# Mutations in a minibinder against a Coriobacteriia helix-turn-helix protein

The target is a DNA-binding helix-turn-helix protein from Coriobacteriia, possibly a single domain of it.

Target sequence: MKLAIQQMRKKMRISQTEFAERIGVSLRTVGSWERGESVPSAEQIWNCAVVLGCSPNEILCWDDERPHEDSGEHLTSEEREIVGCYRESTFERKKSLMQTARDSADMSKEMAKRSVSATKKLKVI

Starting binder sequence: SITEEEEGLSPAEREALRAAKRRIRFRLLTQLIAWMREQIETGKMTSPEAYEFFAEPLERAAYLKRAMQ

Predicted structure:
Amino acid sequence: MKLAIQQMRKKMRISQTEFAERIGVSLRTVGSWERGESVPSAEQIWNCAVVLGCSPNEILCWDDERPHEDSGEHLTSEEREIVGCYRESTFERKKSLMQTARDSADMSKEMAKRSVSATKKLKVI
Amino acid sequence: SITEEEEGLSPAEREALRAAKRRIRFRLLTQLIAWMREQIETGKMTSPEAYEFFAEPLERAAYLKRAMQ
Repeated sequence: MKLAIQQMRKKMRISQTEFAERIGVSLRTVGSWERGESVPSAEQIWNCAVVLGCSPNEILCWDDERPHEDSGEHLTSEEREIVGCYRESTFERKKSLMQTARDSADMSKEMAKRSVSATKKLKVI
Repeated sequence: SITEEEEGLSPAEREALRAAKRRIRFRLLTQLIAWMREQIETGKMTSPEAYEFFAEPLERAAYLKRAMQ
């Protein structure tokens, strides 16, 4: 089974030799991974993600996943669209999207606290 | 779409190949999550570092587990 190691390495314009040095494995080991003759260990997958500047998901080839039958109960159409945009984004863009999402959630929690407080004031009247 | 490995396979053979790949990916994700938790527990990795790299794998592992029923 081939992982996305060769694709991501070539995208970064890193030779197999340089990649092997950065990971701390032999050139033969990198070749074996890229030909699908072996799979890296958990620590080796982590090291690959660090060197390639990508997530472990990108290395594990999640793009082969079929659309899941997840019920509409979990995600709205808008939420599915956001997930789709996230999945198509580069690693750096994914980080930016996550920061924006976290900031939005934090702001919404603060607004909810203010609404509860305002409701309590009105109740005193 | 059909991959090069799937060319010339029956629909049943294609599904069997895809299922086998999902099992391997699930095993690798599970091993990554376990390794990451060990690094945090032993102080070799901080939670923010692990969260940044592994938050999405946890969701993927849960999804694959449901899909493999």

All structures here, and the effect of every mutation, come from computational prediction rather than measurement.

## Helix 2 opposite target Pro56 and Asn57

Trial 1 changes binder Phe53 to Ser and Glu56 to Lys, for a predicted gain over the starting design. Phe53 rests against target Trp46 and Pro56, whereas the serine only grazes target Ser55. Glu56 hydrogen-bonds to target Asn57, while the lysine finds no lasting partner. These lost contacts do not explain a gain, though the binder shifts and may sit better overall. The double mutant becomes the incumbent, the design on which further mutations are made.

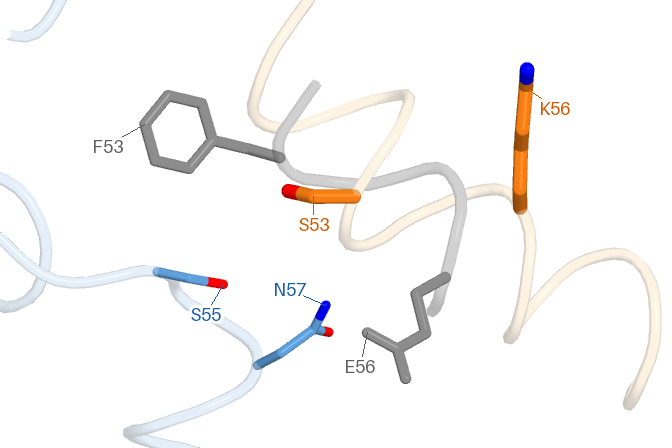
Binder Phe53 to Ser and Glu56 to Lys near target Ser55 and Asn57, with the old binder overlaid on the new pose, old side chains gray, new ones orange and target residues blue. Here and below, any dashes link polar atoms that lie close in one sampled model; the text goes by what most predictions agree on, which may be fewer bonds.

## Helix 1 and the surface around target Met1 and Leu60

In trial 2, binder Leu29 to Phe and Gln31 to Tyr are together predicted to weaken binding. Phe29 meets target Leu60 and Trp62 just as the leucine does, and residue 31 remains at the fringe of target Ala42. The two rings gain no new partners and the binder moves, perhaps to accommodate their bulk. Neither is kept.

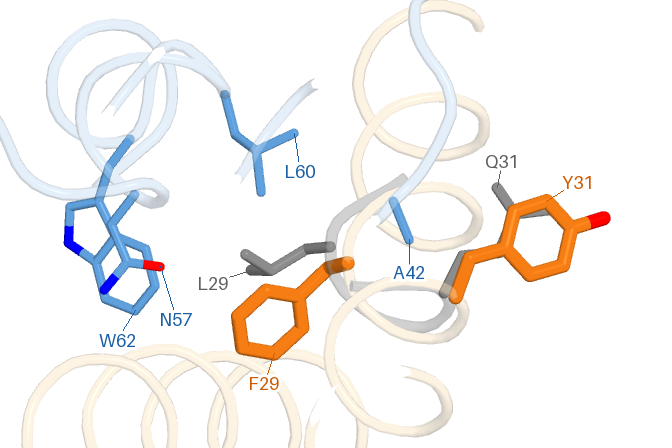
Binder Leu29 to Phe and Gln31 to Tyr, with target Ala42, Asn57, Leu60 and Trp62.

Trial 3, binder Arg25 to His, brings a large predicted loss. In the incumbent, Arg25 lies against target Met1, Cys61 and Glu65, hydrogen-bonds to the backbone of target Leu60 and forms a salt bridge with that glutamate. With histidine, the binder cannot be placed reliably. A shorter, mostly neutral ring probably cannot span the partners that arginine reaches, and Arg25 stays.

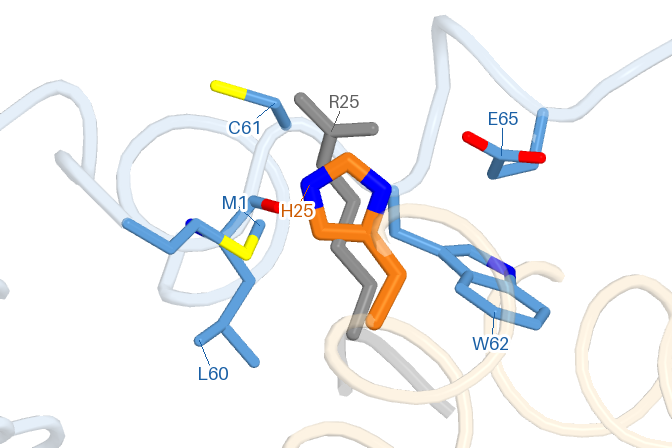
Binder Arg25 to His, overlaid on the earlier pose, with target Met1, Leu60, Cys61, Trp62 and Glu65.

Binder Arg22 to Pro, in trial 4, is predicted to be severely damaging and is discarded. Arg22 touches target Glu65, while the variant has no dependable binding geometry. Proline lacks the backbone amide hydrogen that a helix needs, so distortion of helix 1 near binder Arg25 may matter more than the lost contact.

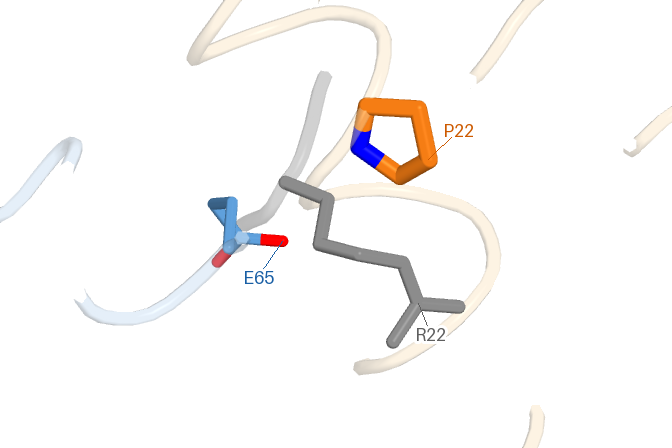
Binder Arg22 to Pro, overlaid on the earlier pose, beside target Glu65.

Trial 5 combines binder Ile24 to Leu, Arg25 to Val, Leu29 to Phe and Met45 to Gln, and the result is a predicted loss. Leu24 preserves the contact with target Met1, and Phe29 adds target Asn57 to Leu60 and Trp62. Val25, however, trades the whole arginine network for a contact with target Trp62, and Gln45, in the binder's loop, scarcely reaches the target Trp46 that methionine lies against. The binder shifts, and its Arg22 leaves target Glu65. Losing Arg25 is a plausible cause given trial 3, but the four effects cannot be separated. The incumbent stands.

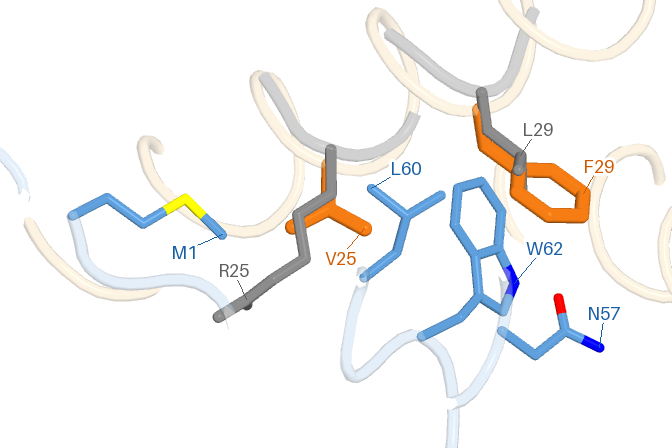
Binder Arg25 to Val and Leu29 to Phe, with the old binder overlaid on the new pose, near target Met1, Asn57, Leu60 and Trp62.

Trial 6 changes binder Lys21 to Val and is predicted to weaken binding. Both side chains touch target Met1, while binder Arg25 exchanges target Cys61 for Trp62. These small differences offer no clear explanation, although valine's lower preference for helices could be a cost at this site. Lys21 is retained.

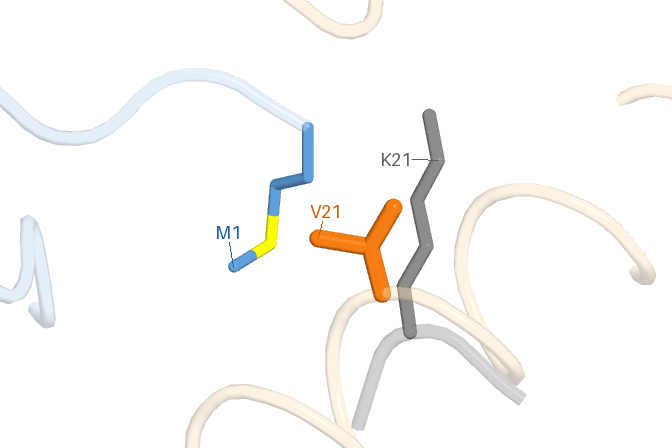
Binder Lys21 to Val beside target Met1.

## Both helices around target Trp46, Pro56 and Leu60

Trial 7, binder Pro57 to Val, gives a large predicted gain. The proline, in helix 2, has no persistent target contact, whereas valine sits against target Pro56. As the binder resettles, its Ser53 reaches target Trp46 and Pro56, and its Arg25 reaches target Trp62. Arg25 also gives up the salt bridge with target Glu65, and binder Phe54 leaves target Pro56. Valine probably helps both by supplying a nonpolar contact and by restoring a backbone hydrogen bond donor to the helix. This variant becomes the incumbent.

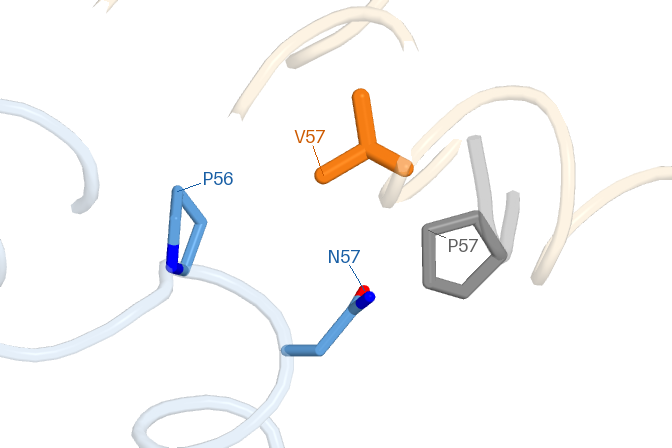
Binder Pro57 to Val, with the old binder overlaid on the new pose, near target Pro56 and Asn57.

In trial 8, binder Leu28 to Phe, Met36 to Gly, Met45 to His and Ser53 to His are predicted to be highly damaging. In the incumbent, Leu28 nestles among target Leu3, Val39 and Leu60, and the other three residues all touch target Trp46, with Ser53 also meeting target Pro56. The variant yields no trustworthy placement and is dropped. Crowding at position 28, a helix loosened by glycine and poorer nonpolar cover for target Trp46 are all possible causes.

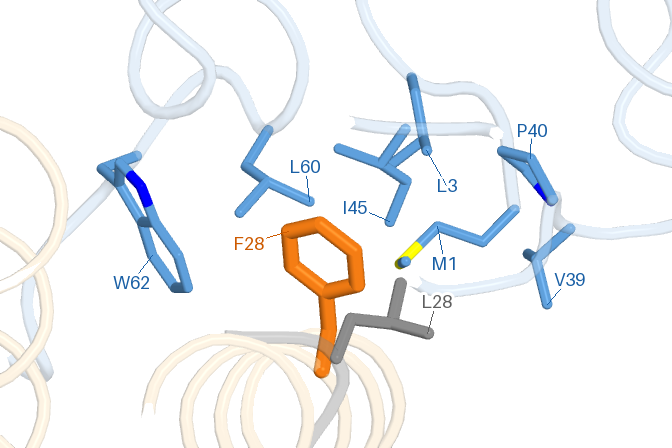
Binder Leu28 to Phe, overlaid on the earlier pose, among target residues including Leu3, Val39, Ile45 and Leu60.

A predicted loss follows binder Trp35 to Lys in trial 9. The tryptophan, on helix 1, covers target Ala42, Glu43 and Trp46. Lysine keeps the latter two and forms a salt bridge with Glu43, but the binder moves. Its Arg25 loses the hydrogen bond to target Leu60, and its Leu28 leaves target Leu3 and Leu60. New contacts from binder Arg25, Leu28 and Gln39 to target Asp64, Ile45 and Trp46, respectively, do not compensate. The broad ring seems to seat the helix better than a charge pair does, and Trp35 stays.

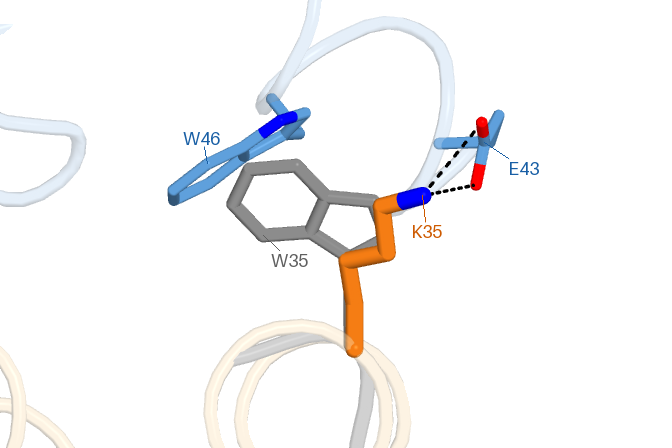
Binder Trp35 to Lys, with the old binder overlaid on the new pose, near target Glu43 and Trp46.

Trial 10 pairs binder Ser53 to Tyr with Val57 to Pro and is predicted to weaken binding greatly. Tyr53 holds neither of the serine's contacts with target Trp46 and Pro56, and Pro57 leaves target Pro56 to merely brush target Asn57. In the shifted complex, binder Lys56 also loses its backbone hydrogen bond to that asparagine. Undoing trial 7 probably accounts for much of the loss, though the tyrosine may contribute. Both mutations are rejected.

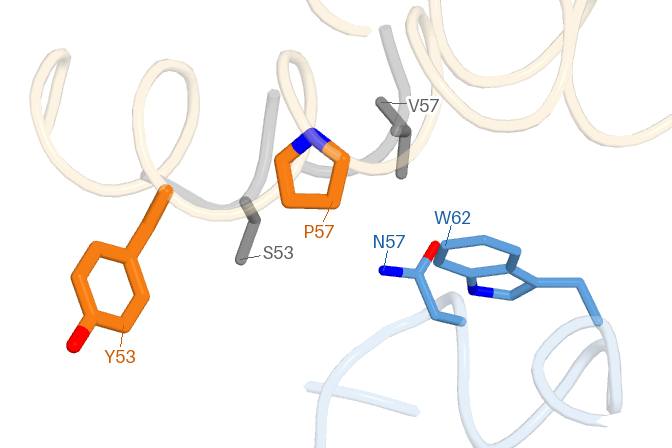
Binder Ser53 to Tyr and Val57 to Pro, with the old binder overlaid on the new pose, near target Asn57 and Trp62.

Trial 11 introduces binder Glu15 to Pro, Arg25 to Met, Leu29 to Lys and Lys56 to Arg, with a large predicted loss. Met25 touches target Met1 and Leu60 but lacks the arginine's hydrogen bond to the Leu60 backbone and its salt bridge, here with target Asp63. Lys29 keeps the leucine's partners, target Leu60 and Trp62, while bringing a charge to these nonpolar residues. Position 15 has no stable target contact either way, but proline could disturb helix 1. Arg56 preserves the backbone hydrogen bond to target Asn57. The binder shifts, no single mutation can be blamed, and the incumbent is unchanged.

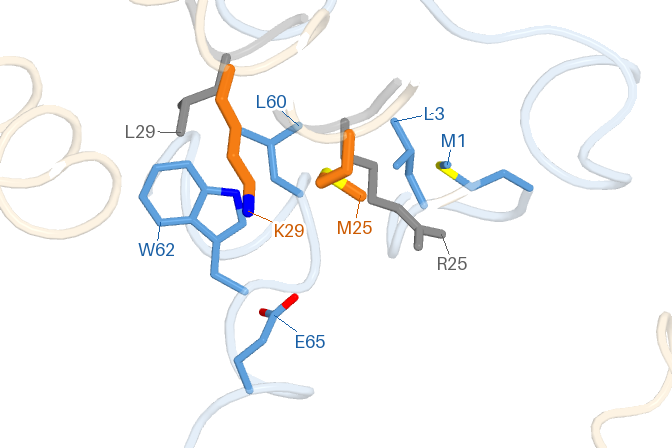
Binder Arg25 to Met and Leu29 to Lys, with the old binder overlaid on the new pose, near target Met1, Leu3, Leu60, Trp62 and Glu65.

Binder Trp35 to His, in trial 12, is predicted to be strongly damaging. Whereas tryptophan spans target Ala42, Glu43 and Trp46, the histidine variant has no well-defined position on the target. Together with trial 9, this suggests that the site needs a large nonpolar surface, which a small polar ring cannot offer. Trp35 is again retained.

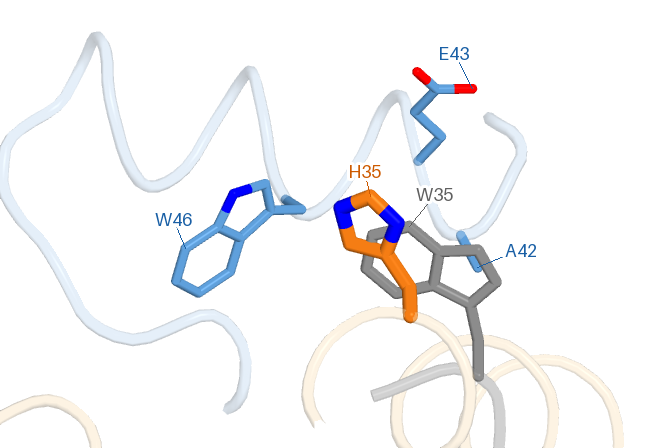
Binder Trp35 to His, with target Ala42, Glu43 and Trp46.

## The surfaces facing target Asn57 and Ala42

Trial 13 changes binder Lys56 to Glu, Leu58 to Gln, Arg60 to Gln and Ala67 to Lys, all in helix 2, and is predicted to be advantageous. Glu56 restores the starting residue and keeps the backbone hydrogen bond to target Asn57. Gln60 lies against target Asn57 and Cys61, where the arginine meets Asn57 and Trp62. Positions 58 and 67 have no regular target partner before or after. The binder moves, so that its Arg25 and Leu29 leave target Trp62 and its Ser53 leaves target Pro56. The contacts do not account for the gain, and all four mutations enter the incumbent together.

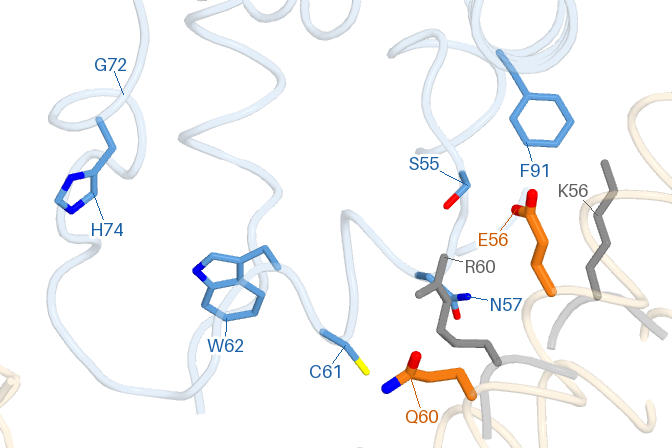
Binder Arg60 to Gln and Lys56 to Glu, among target residues including Ser55, Asn57, Cys61 and Trp62.

In trial 14, binder Arg18 to Met, Ile24 to Val, Leu32 to Gly and Ser53 to Asn produce a large predicted loss. In the incumbent, Arg18 skims target Glu65, Ile24 meets target Met1, Leu32 lies against target Ala42 and Pro56, and Ser53 touches target Trp46. The variant cannot be positioned with confidence and is set aside. Gly32 is a likely contributor, since it removes a central nonpolar side chain and favors helices poorly, but it is not tested alone.

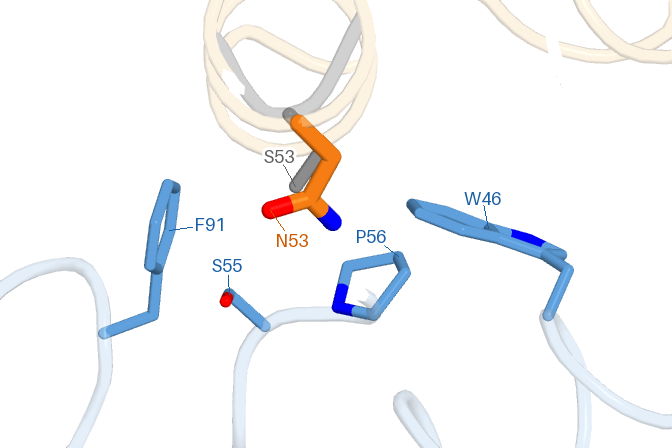
Binder Ser53 to Asn, overlaid on the earlier pose, with target Trp46, Ser55, Pro56 and Phe91.

Trial 15, binder Gln31 to Leu, is predicted to be tolerated, with essentially no change. Either side chain makes only glancing contact with target Ala42, and binder Ser53 regains target Pro56 without evident benefit. Position 31 appears too peripheral for added hydrophobicity to help, and the incumbent keeps glutamine.

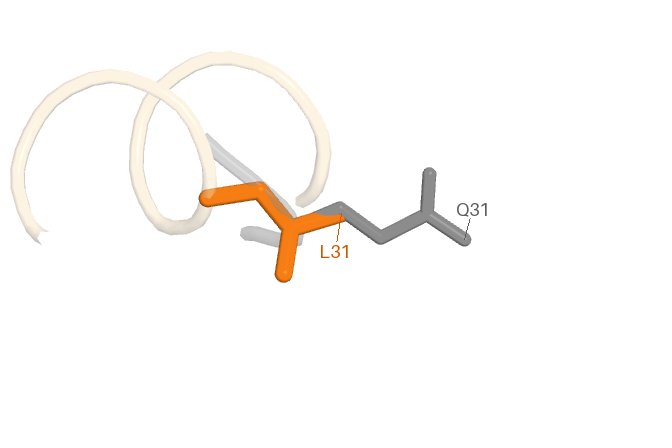
Binder Gln31 to Leu, with no target residue near enough to be drawn.

Trial 16 combines binder Thr3 to Asp with Val57 to Ala and is predicted to weaken binding sharply. Position 3, in a loop, has no sustained target contact in either form. Ala57 loses the valine's contact with target Pro56, and the binder shifts. Its Ser53 reaches that proline, and backbone hydrogen bonds to target Asn57 now involve binder Ser53 and Ala57 instead of Glu56. Binder Arg25 and Gln60 both leave target Cys61. The result suggests that valine's bulk matters beyond simply replacing proline, although an effect of Asp3 cannot be excluded. Neither mutation is kept.

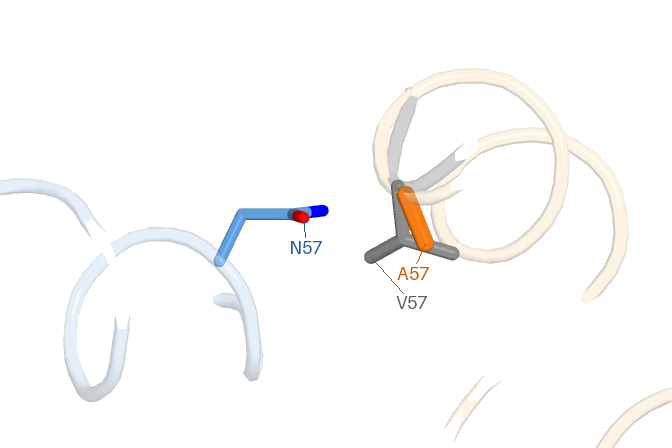
Binder Val57 to Ala, with the old binder overlaid on the new pose, beside target Asn57.

## The interface as a whole

The best design is the incumbent from trial 13, with a confidently modelled interface and a large predicted gain over the start. It carries Phe53 to Ser, Pro57 to Val, Leu58 to Gln, Arg60 to Gln and Ala67 to Lys.

Final binder sequence: SITEEEEGLSPAEREALRAAKRRIRFRLLTQLIAWMREQIETGKMTSPEAYESFAEVQEQAAYLKRKMQ

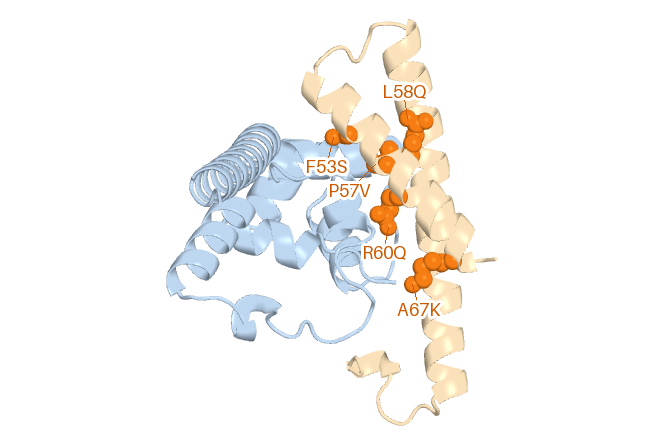
The whole final complex, with the target pale blue, the binder pale orange and side chains that differ from the start as orange spheres.

The predictions favor three binder side chains most clearly. Position 25 suits arginine, long enough to lie along target Met1 and Cys61 while hydrogen-bonding to the target Leu60 backbone. Position 35 suits tryptophan, whose ring covers target Ala42, Glu43 and Trp46. Position 57 suits valine, a compact, branched nonpolar partner for target Pro56.

Support for other positions comes largely from contacts and combined mutations. The favored design keeps leucines at 28, 29 and 32 against target Val39, Leu60, Ala42 and Pro56. It surrounds target Trp46 with binder Met36, Met45, Ala50 and a small Ser53, and sets binder Lys21 and Ile24 against target Met1. Binder Glu56 and Gln60 meet target Asn57, while a salt bridge from binder Glu52 to target Lys95 remains untested.

The predictions disfavor proline within either helix, valine at binder position 21 and smaller replacements for Arg25 or Trp35. With less certainty, they also argue against alanine at 57, glycine at helical contact sites and aromatic rings at 28, 29 or 53. They favor preserving close nonpolar packing and the Arg25 hydrogen bond over trading these for a new salt bridge.